# Antibody variants against a Chloroflexota acylphosphatase

The target, an acylphosphatase from a Chloroflexota bacterium: MANAAGVAGPVSAERLTVRVAGRVQGVGFRWWVRRQADRLGVVGWVMNADDERSIEVVAEGSATALTELEQLLHAGPPGAMVESVEAHRGPPSGEFDRFGIMRP

The starting antibody Fv: VH: EVQLVQSGAEVKKPGSSVKVSCKASGYTFTKVWMHWVRQAPGQGLEWIGEIIPSSGTPNYNQKFKDRATLTVDKSTSTAYMELSSLRSEDTAVYYCARPNEKSQDPGVFGIWGQGTLVTVSS VL: DIQMTQSPSSVSASVGDRVTITCKASQGILDWLAWYQQKPGKSPKLLIYATGKLASGVPSRFSDSGSGTDFTLTISSLQPEDFATYFCQQSDDIPLTFGGGTKVEIK

The two are predicted to dock like this:
């Protein structure tokens, strides 16, 4: 039963680091990101950046799941205005067991 | 020693507004979300909204969006909830609450204020 | 909105009894569920979060289980200080929503 409850295996293939800028704080963006990450079986965290207009996302999972998450971040939830997405890929740390909402 | 201390009980007439304060102490106010929840007599709990103190950015339950206003004063570490166009069904105890620090979940409330009874009657 | 349906609405029990309270979500919420205890005239107190994680200072007689939509709080051996009202709460999505409460009363 692959991918049931996000059990495609604990081995994360990649790490995605994203900074999303725009009207993305205070519109339920972080709640929405966690919900998308959970659906995709991705672990990591999201938080508001100190600049009052950006969020930061760190995610680990399969390359396919991370690509889908990145596409979702470009669109954002209803009510958000995404102006830019800066994304980088790298090796996973393996330190996460869920997707949390962190604070600046 | 983390505490949330709320303003005292209020009696209001229909159509008026109320502003409840919640003074935080024992932690860095700007680092932790603040939520507001109400409880009508003998009833369950209802989430009104949340505010991010560092930016002052609120997010509301749609039910309250047109009547509730959440604000903060960073210099006094105080959060405020204002509810306008009061009706008798707004009679409730209003709580401020903040997240449990270890949960990594801003929706899990580890510390609550003592509550503020707001009574709306003619 | 995610509706949380809690049952029973009340339970009469004696000290030493095992008490079980159920909570059902209208859609899957994974394990994003918390339980609170509330005594008359007092604020709610967090008992359990993220299904299975006891809040600091909560006795081990409190436990919960479940995932998805069906969740259970268990008090394995009821103590005098446990007579209170208990609420579940989902934190999967906003608006955050609570169950209607279960009052645990002395028999």
């Amino acid at each position: 039963m692959a991918n049931a409850a996000g059990v495609a295996g604990p081995v994360s293939a990649e790490r995605l680091t994203v900074r999303v800028a725009g009207r993305v704080q205070g519109v339920g963006f972080r709640w929405w990101v966690r919900r998308q990450a959970d659906r995709l079986g991705v672990v990591g965290w999201v938080m508001n950046a100190d600049d009052e207009r950006s969020i930061e996302v760190v995610a680990e999972g399969s390359a396919t799941a991370l690509t889908e998450l990145e596409q979702l971040l470009h669109a954002g939830p209803p009510g958000a205005m995404v102006e830019s997405v800066e994304a980088h890929r790298g090796p996973p740390s393996g330190e996460f067991d869920r997707f949390g909402i962190m604070r600046p | 020693e983390v505490q949330l201390v709320q303003s005292g009980a209020e009696v209001k007439k229909p159509g008026s507004s109320v502003k409840v304060s919640c003074k935080a102490s024992g932690y860095t106010f700007t680092k932790v979300w603040m939520h507001w929840v109400r409880q009508a007599p003998g009833q369950g709990l209802e989430w009104i909204g949340e505010i991010i103190p560092s930016s002052g950015t609120p997010n509301y339950n749609q039910k309250f969006k047109d009547r509730a206003t959440l604000t903060v004063d960073k210099s006094t570490s105080t959060a405020y909830m204002e509810l306008s166009s009061l009706r008798s069904e707004d009679t409730a105890v209003y709580y401020c609450a903040r997240p449990n620090e270890k949960s990594q979940d801003p929706g899990v409330f580890g510390i609550w204020g003592q509550g503020t009874l707001v009574t709306v009657s003619s | 909105d995610i509706q949380m349906t809690q049952s029973p609405s009340s339970v009469s029990a004696s000290v030493g009894d095992r008490v079980t309270i159920t909570c059902k979500a209208s859609q899957g919420i994974l394990d994003w569920l918390a339980w609170y205890q509330q005594k008359p005239g007092k604020s709610p107190k967090l008992l359990i979060y993220a299904t299975g994680k006891l809040a600091s200072g909560v006795p081990s007689r409190f436990s919960d289980s479940g995932s998805g939509t069906d969740f259970t709080l268990t008090i394995s051996s009821l103590q005098p200080e446990d007579f209170a009202t208990y609420f579940c709460q989902q934190s999967d999505d906003i608006p955050l929503t609570f169950g209607g409460g279960t009052k645990v009363e002395i028999k």

The site on the target comprised a helical face (R30, W31, R34, R35, D38), the preceding loop (Q25 to G28), nearby N48 and E52, and the C-terminal stretch from R98 to P104, whose middle formed a strand. It was rich in arginine, with hydrophobic surface at W31, I101 and M102.

Every structure and effect described here was predicted, and none was measured. Antibody residues carry the label VH or VL and are numbered sequentially along each chain; unlabelled residues belong to the target. Each variant was made from, and compared with, the best design so far, called the template.

## 1. VH N59->S / VL W32->E

VH N59->S / VL W32->E greatly reduced predicted binding. In the template, VL W32 lay against R34 and hydrogen-bonded to D38, while VH N59 only grazed G26 and G28. The variant could not be placed reliably on the target. Glutamate would remove the ring beside R34 and put a negative charge near D38, a plausible cause, although the two edits were not separated.

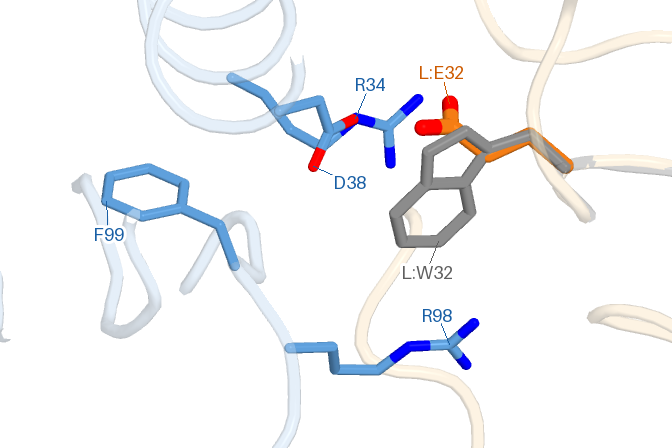
VL W32->E laid onto the template's pose near R34, D38, R98 and F99, with the old side chain gray, the new one orange and target residues blue. In every panel, a dashed line is a polar contact in that particular model; the discussion ignores those that don't recur across predictions.

## 2. VH S54->F / VL I94->L

The VH S54->F / VL I94->L variant was a far poorer predicted binder, with no dependable model of its complex. VL I94 had rested against W31, and VH S54 had just reached E52. Leucine branches differently and might fit the indole less well, while phenylalanine might crowd the edge of the site. Either could have been responsible.

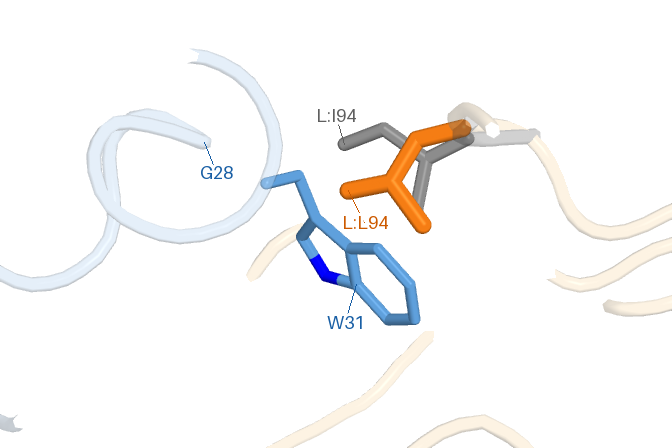
VL I94->L on the template's pose, with G28 and W31.

## 3. VH Q104->Y

VH Q104->Y left predicted binding essentially unchanged and was not kept. Like glutamine, tyrosine made a main-chain hydrogen bond to the backbone of I101 and leaned on M102. That bond needs no particular side-chain group, which may explain the tolerance. Elsewhere, the salt bridge from VL D92 to R35 disappeared without evident net cost.

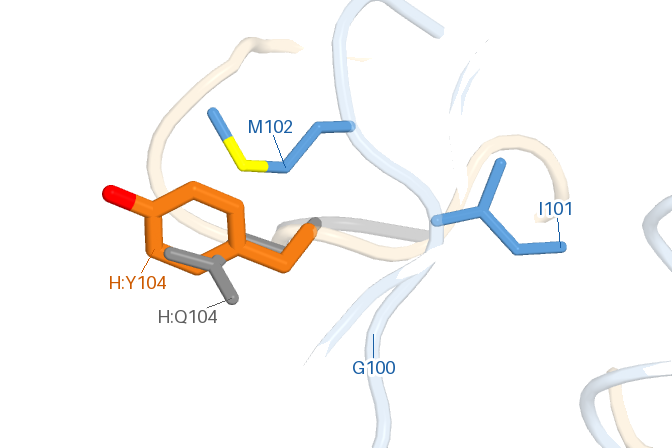
VH Q104->Y beside G100, I101 and M102.

## 4. VH G107->A / VL D31->N

Predicted affinity decreased sharply with VH G107->A / VL D31->N, and no trustworthy pose emerged. VL D31 had formed a salt bridge with R98, which neutral asparagine cannot make. VH G107 had been in marginal contact with W31, where even an added methyl might crowd the interface or alter the CDR-H3 backbone. The pair did not reveal which mattered more.

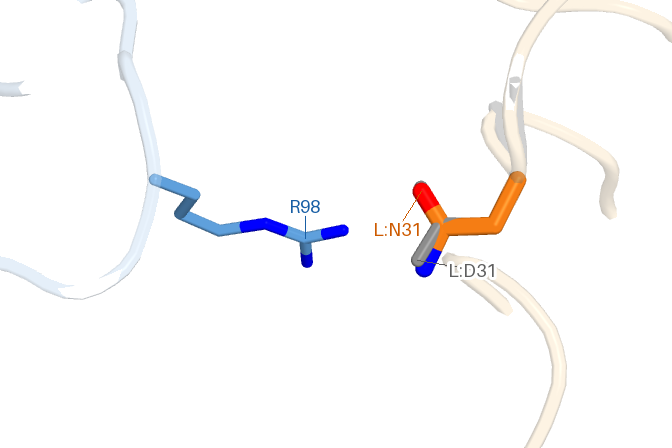
VL D31->N overlaid on the template's pose, next to R98.

## 5. VH P106->M

VH P106->M was predicted to be very harmful. The proline had nestled against both W31 and I101, linking the target's helix and strand, whereas the methionine variant had no well-defined binding mode. Methionine is also hydrophobic, so the loss probably reflected proline's compact shape or its restraint of the loop.

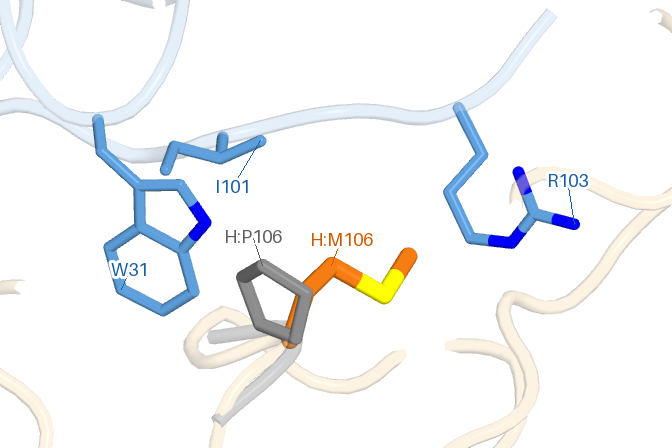
VH P106->M on the template's pose, among W31, I101 and R103.

## 6. VH K31->S

VH K31->S gave a poorer predicted binder. Lysine and serine alike only brushed R103 and P104, and VH W33 even gained a contact with P104. These contacts did not explain the decrease.

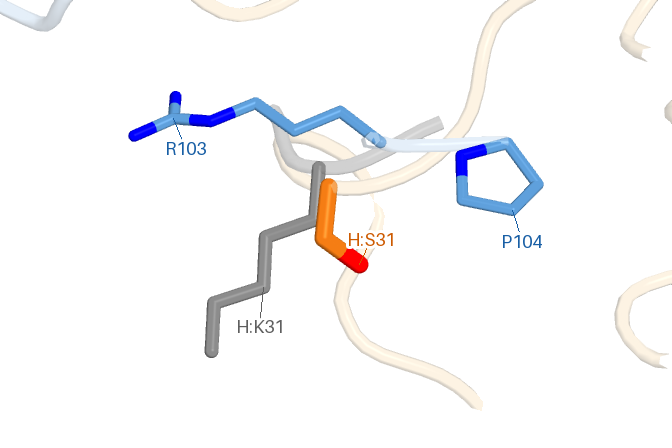
VH K31->S near R103 and P104.

## 7. VH G107->F

With VH G107->F, predicted binding was severely reduced, and the complex could not be modelled with confidence. The glycine's slight contact with W31 did not necessarily mean there was free space. A phenyl ring probably had no room here, or the loop needed a backbone conformation that favors glycine.

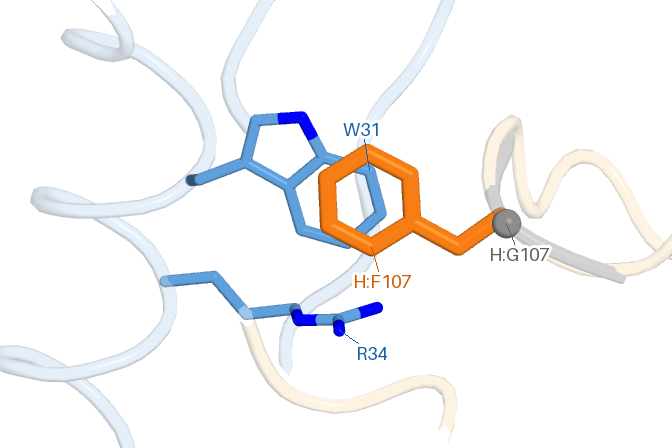
VH G107->F superimposed on the template's pose, with W31 and R34.

## 8. VL L30->K

VL L30->K improved predicted binding. Leucine had offered only hydrocarbon to the acidic D38. Lysine preserved that packing and added a salt bridge, so it appeared to suit the one acidic residue on this helical face. A second salt bridge formed elsewhere, between VH E101 and R103, and may have contributed. This variant became the template.

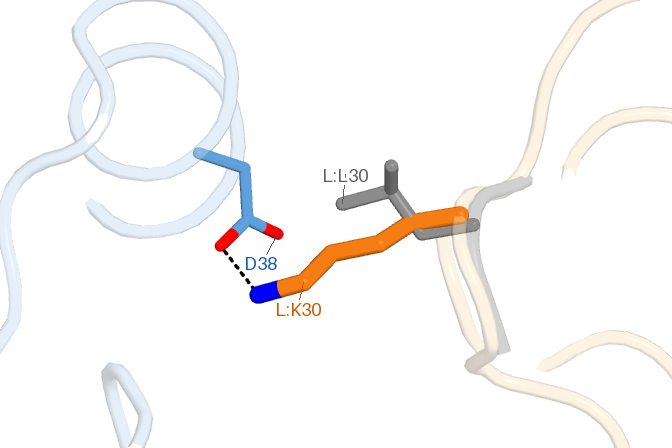
VL L30->K beside D38.

## 9. VH Q104->M / VL S91->K

VH Q104->M / VL S91->K caused a large decrease in predicted affinity and left the pose uncertain. VH Q104 had paired with the backbone of I101 and touched M102, and the backbone of VL S91 had hydrogen-bonded to R34. Since tyrosine was tolerated at VH 104, suspicion fell more on the lysine, which would bring bulk and positive charge toward R34. Neither edit was tested alone, however.

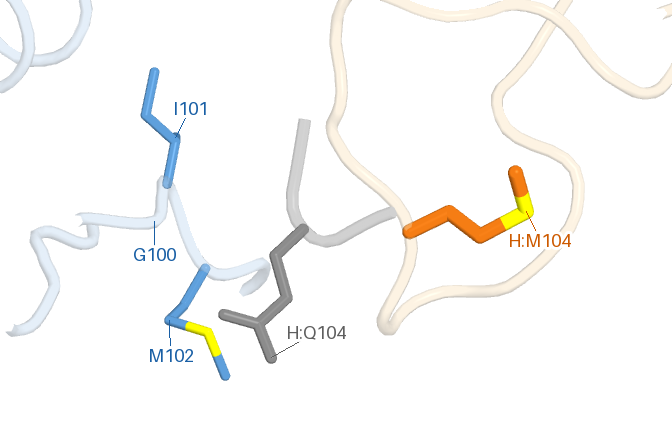
VH Q104->M on the template's pose, alongside G100, I101 and M102.

## 10. VH T57->S / VH G107->Y

Together, VH T57->S / VH G107->Y were predicted to be strongly harmful, and no reliable complex resulted. VH T57 had sat against G26, a contact that losing its methyl might weaken. Tyrosine in place of the glycine near W31 was the likelier problem, given that phenylalanine alone at that position had a similar effect.

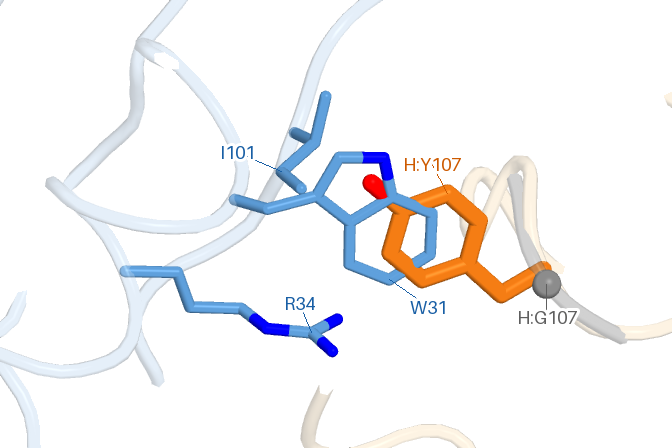
VH G107->Y laid onto the template's pose, with W31, R34 and I101.

## 11. VH S54->Y

VH S54->Y made a much poorer predicted binder that could not be positioned with confidence. The serine had only skimmed E52, so a lost contact was an unlikely explanation. Both variants with an aromatic residue here fared badly, this one with no accompanying edit, suggesting that this part of CDR-H2 could not accommodate a large ring.

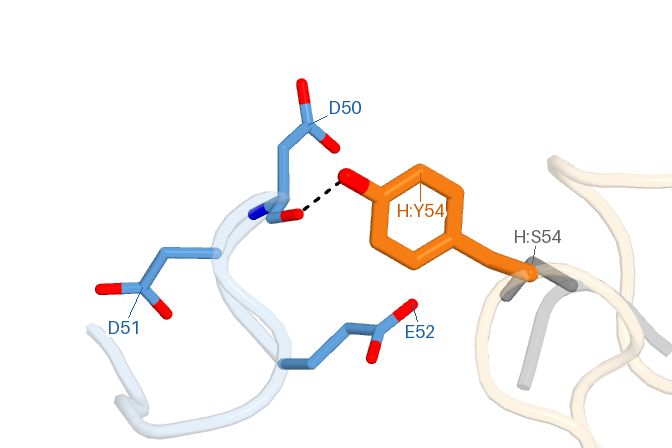
VH S54->Y near D50, D51 and E52.

## 12. VH K31->D / VH W33->E

Predicted affinity increased with VH K31->D / VH W33->E. In the template, VH W33 had lain against R30, W31 and I101; glutamate instead formed salt bridges with R30 and R103. VH D31 made only glancing contact with R103, much as the lysine had, and VH E50 lost its hydrogen bond to W31.

The pair made CDR-H1 considerably more negative opposite two arginines, which probably outweighed the lost packing. The new bridges pointed to VH E33, but its share was not isolated. Both edits were carried into the new template.

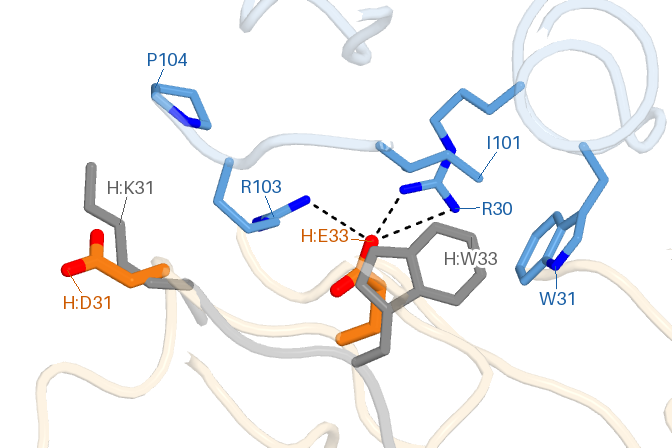
VH K31->D / VH W33->E with R30, W31, I101, R103 and P104.

## 13. VH E50->Y

VH E50->Y was predicted to be helpful. The glutamate had by then been forming a salt bridge with R30, and tyrosine exchanged this for packing against W31. With VH E33 also serving R30, a second carboxylate may have been dispensable, while the ring could restore aromatic contact lost with VH W33.

Elsewhere, VH N59 gained a hydrogen bond to the backbone of G26. The improvement came even though VL L96 lost its packing with W31 and VH R98 approached the like-charged R103. This variant became the template.

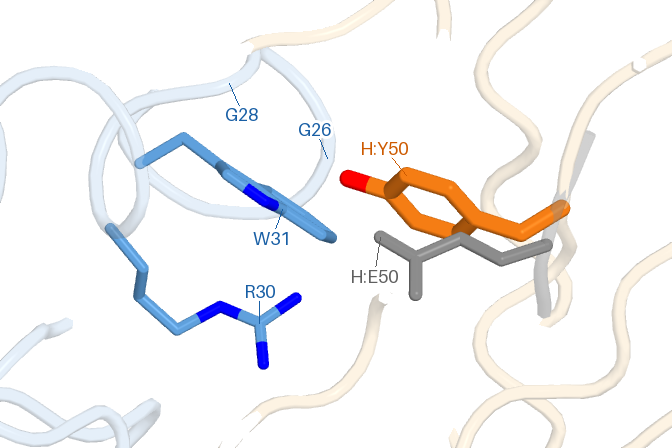
VH E50->Y among G26, G28, R30 and W31.

## 14. VH Q104->F

VH Q104->F reduced predicted binding. Phenylalanine retained both the backbone hydrogen bond with I101 and the packing against M102, so the contacts offered no explanation. Glutamine and the tolerated tyrosine both have polar tips, which might matter, but tyrosine was tested on an earlier template.

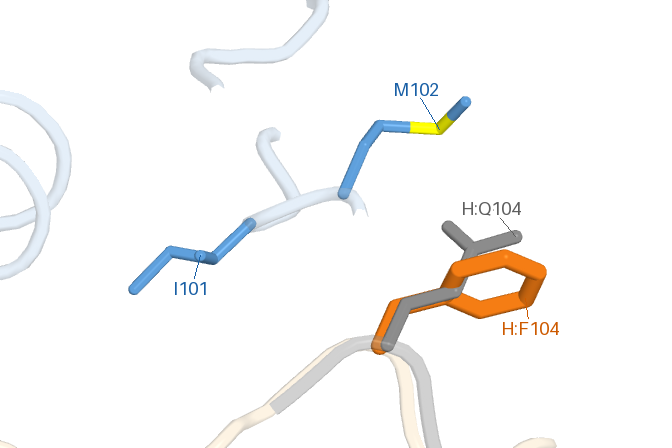
VH Q104->F beside I101 and M102.

## 15. VL D92->P

Predicted affinity decreased steeply with VL D92->P. Aspartate had packed against R35, albeit close to the like charge of D38, whereas proline made only faint contact with W31, R34 and R35. Other contacts shifted too: VH S55 left E52, while VH T57 met G26 and VL W32 met F99.

Two like-charge pairings disappeared, the one with D38 and that of VL K30 with R98, but this did not compensate. Proline may have distorted CDR-L3 where it ran along the target's helix.

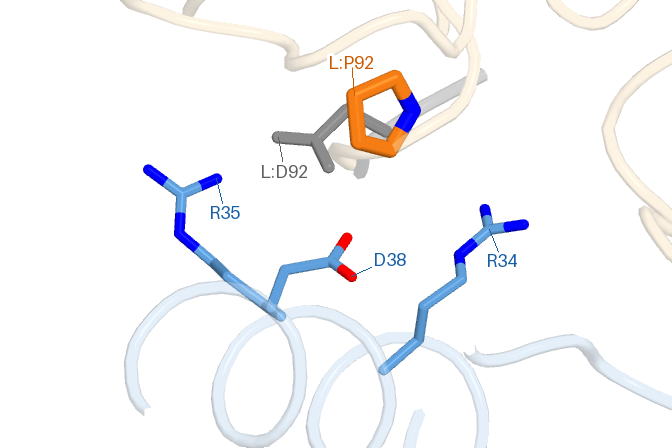
VL D92->P with R34, R35 and D38.

## 16. VH Q104->I / VL W32->Y

VH Q104->I / VL W32->Y yielded a far poorer predicted binder. Isoleucine scarcely reached I101, losing the backbone hydrogen bond and the M102 contact, perhaps because its beta branch hindered close approach. Tyrosine at VL 32 still met R34 and hydrogen-bonded to D38, but lacked tryptophan's contact with R98. Packing of VH V32 on R103 and of VL D92 on R35 was also lost. Both edits thus shed contacts with the target's C-terminal stretch, and neither could be blamed alone.

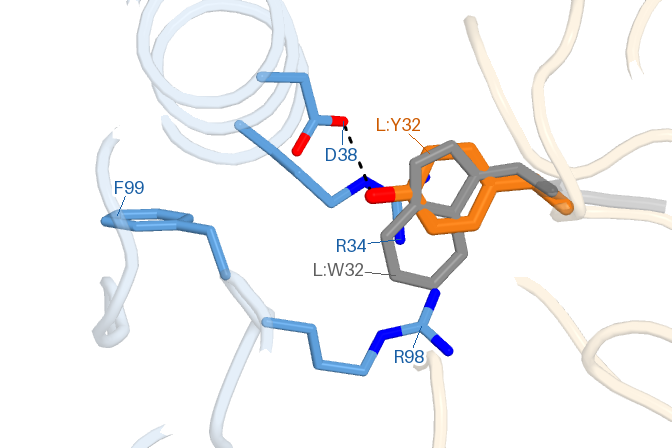
VL W32->Y among R34, D38, R98 and F99.

## 17. VH P106->Y

VH P106->Y drastically reduced predicted binding, leaving no credible pose. As with methionine, a larger side chain failed to substitute for proline against W31 and I101. This supported the inference that the position needed a small, rigid residue.

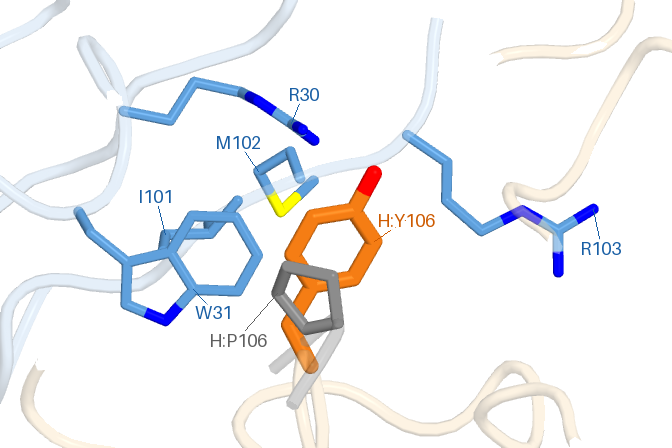
VH P106->Y on the template's pose, with R30, W31, I101, M102 and R103.

## The best design and what the target wants

The best design was variant 13: VH: EVQLVQSGAEVKKPGSSVKVSCKASGYTFTDVEMHWVRQAPGQGLEWIGYIIPSSGTPNYNQKFKDRATLTVDKSTSTAYMELSSLRSEDTAVYYCARPNEKSQDPGVFGIWGQGTLVTVSS VL: DIQMTQSPSSVSASVGDRVTITCKASQGIKDWLAWYQQKPGKSPKLLIYATGKLASGVPSRFSDSGSGTDFTLTISSLQPEDFATYFCQQSDDIPLTFGGGTKVEIK

It carried VH K31->D / VH W33->E / VH E50->Y / VL L30->K. It was a far better predicted binder than the starting Fv, and its interface was modelled with confidence.

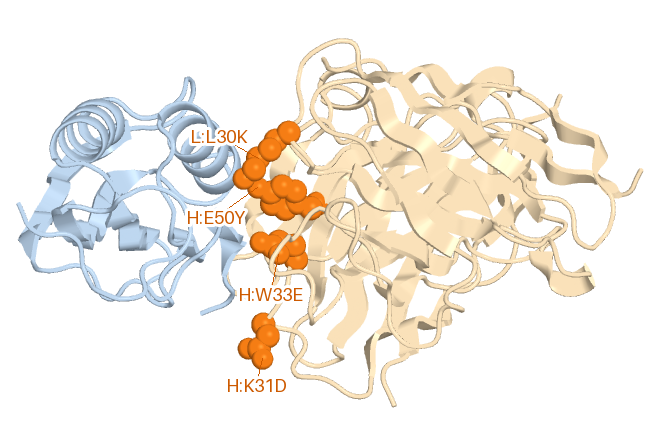
The final complex, with the target pale blue, the Fv pale orange and the side chains that differ from the start as orange spheres.

The predictions favored charges matched to individual target residues. In the final model, VH E33 paired with R30, VH E101 with R103, VH D105 with R34, VL D31 with R98 and VL D93 with R35, although none of these acids was tested alone. Opposite D38, lysine was preferred to leucine at VL 30. Negative charge was not favored everywhere: W31 was surrounded by the aromatic or aliphatic side chains of VH Y50, VH P106 and VL I94, and VL W32 lay against R34 and R98 while hydrogen-bonding to D38.

Main-chain geometry also appeared to matter, with VH Q104 bonding to I101 and VL S91 to W31 and R34. The predictions favored keeping glutamine, or possibly tyrosine, at VH 104, proline at VH 106, glycine at VH 107 and serine at VH 54. They argued against serine at VH 31, proline at VL 92, larger residues at VH 106, and aromatic rings at VH 54 or VH 107, two positions where the original residue hardly touched the target yet a ring was very costly.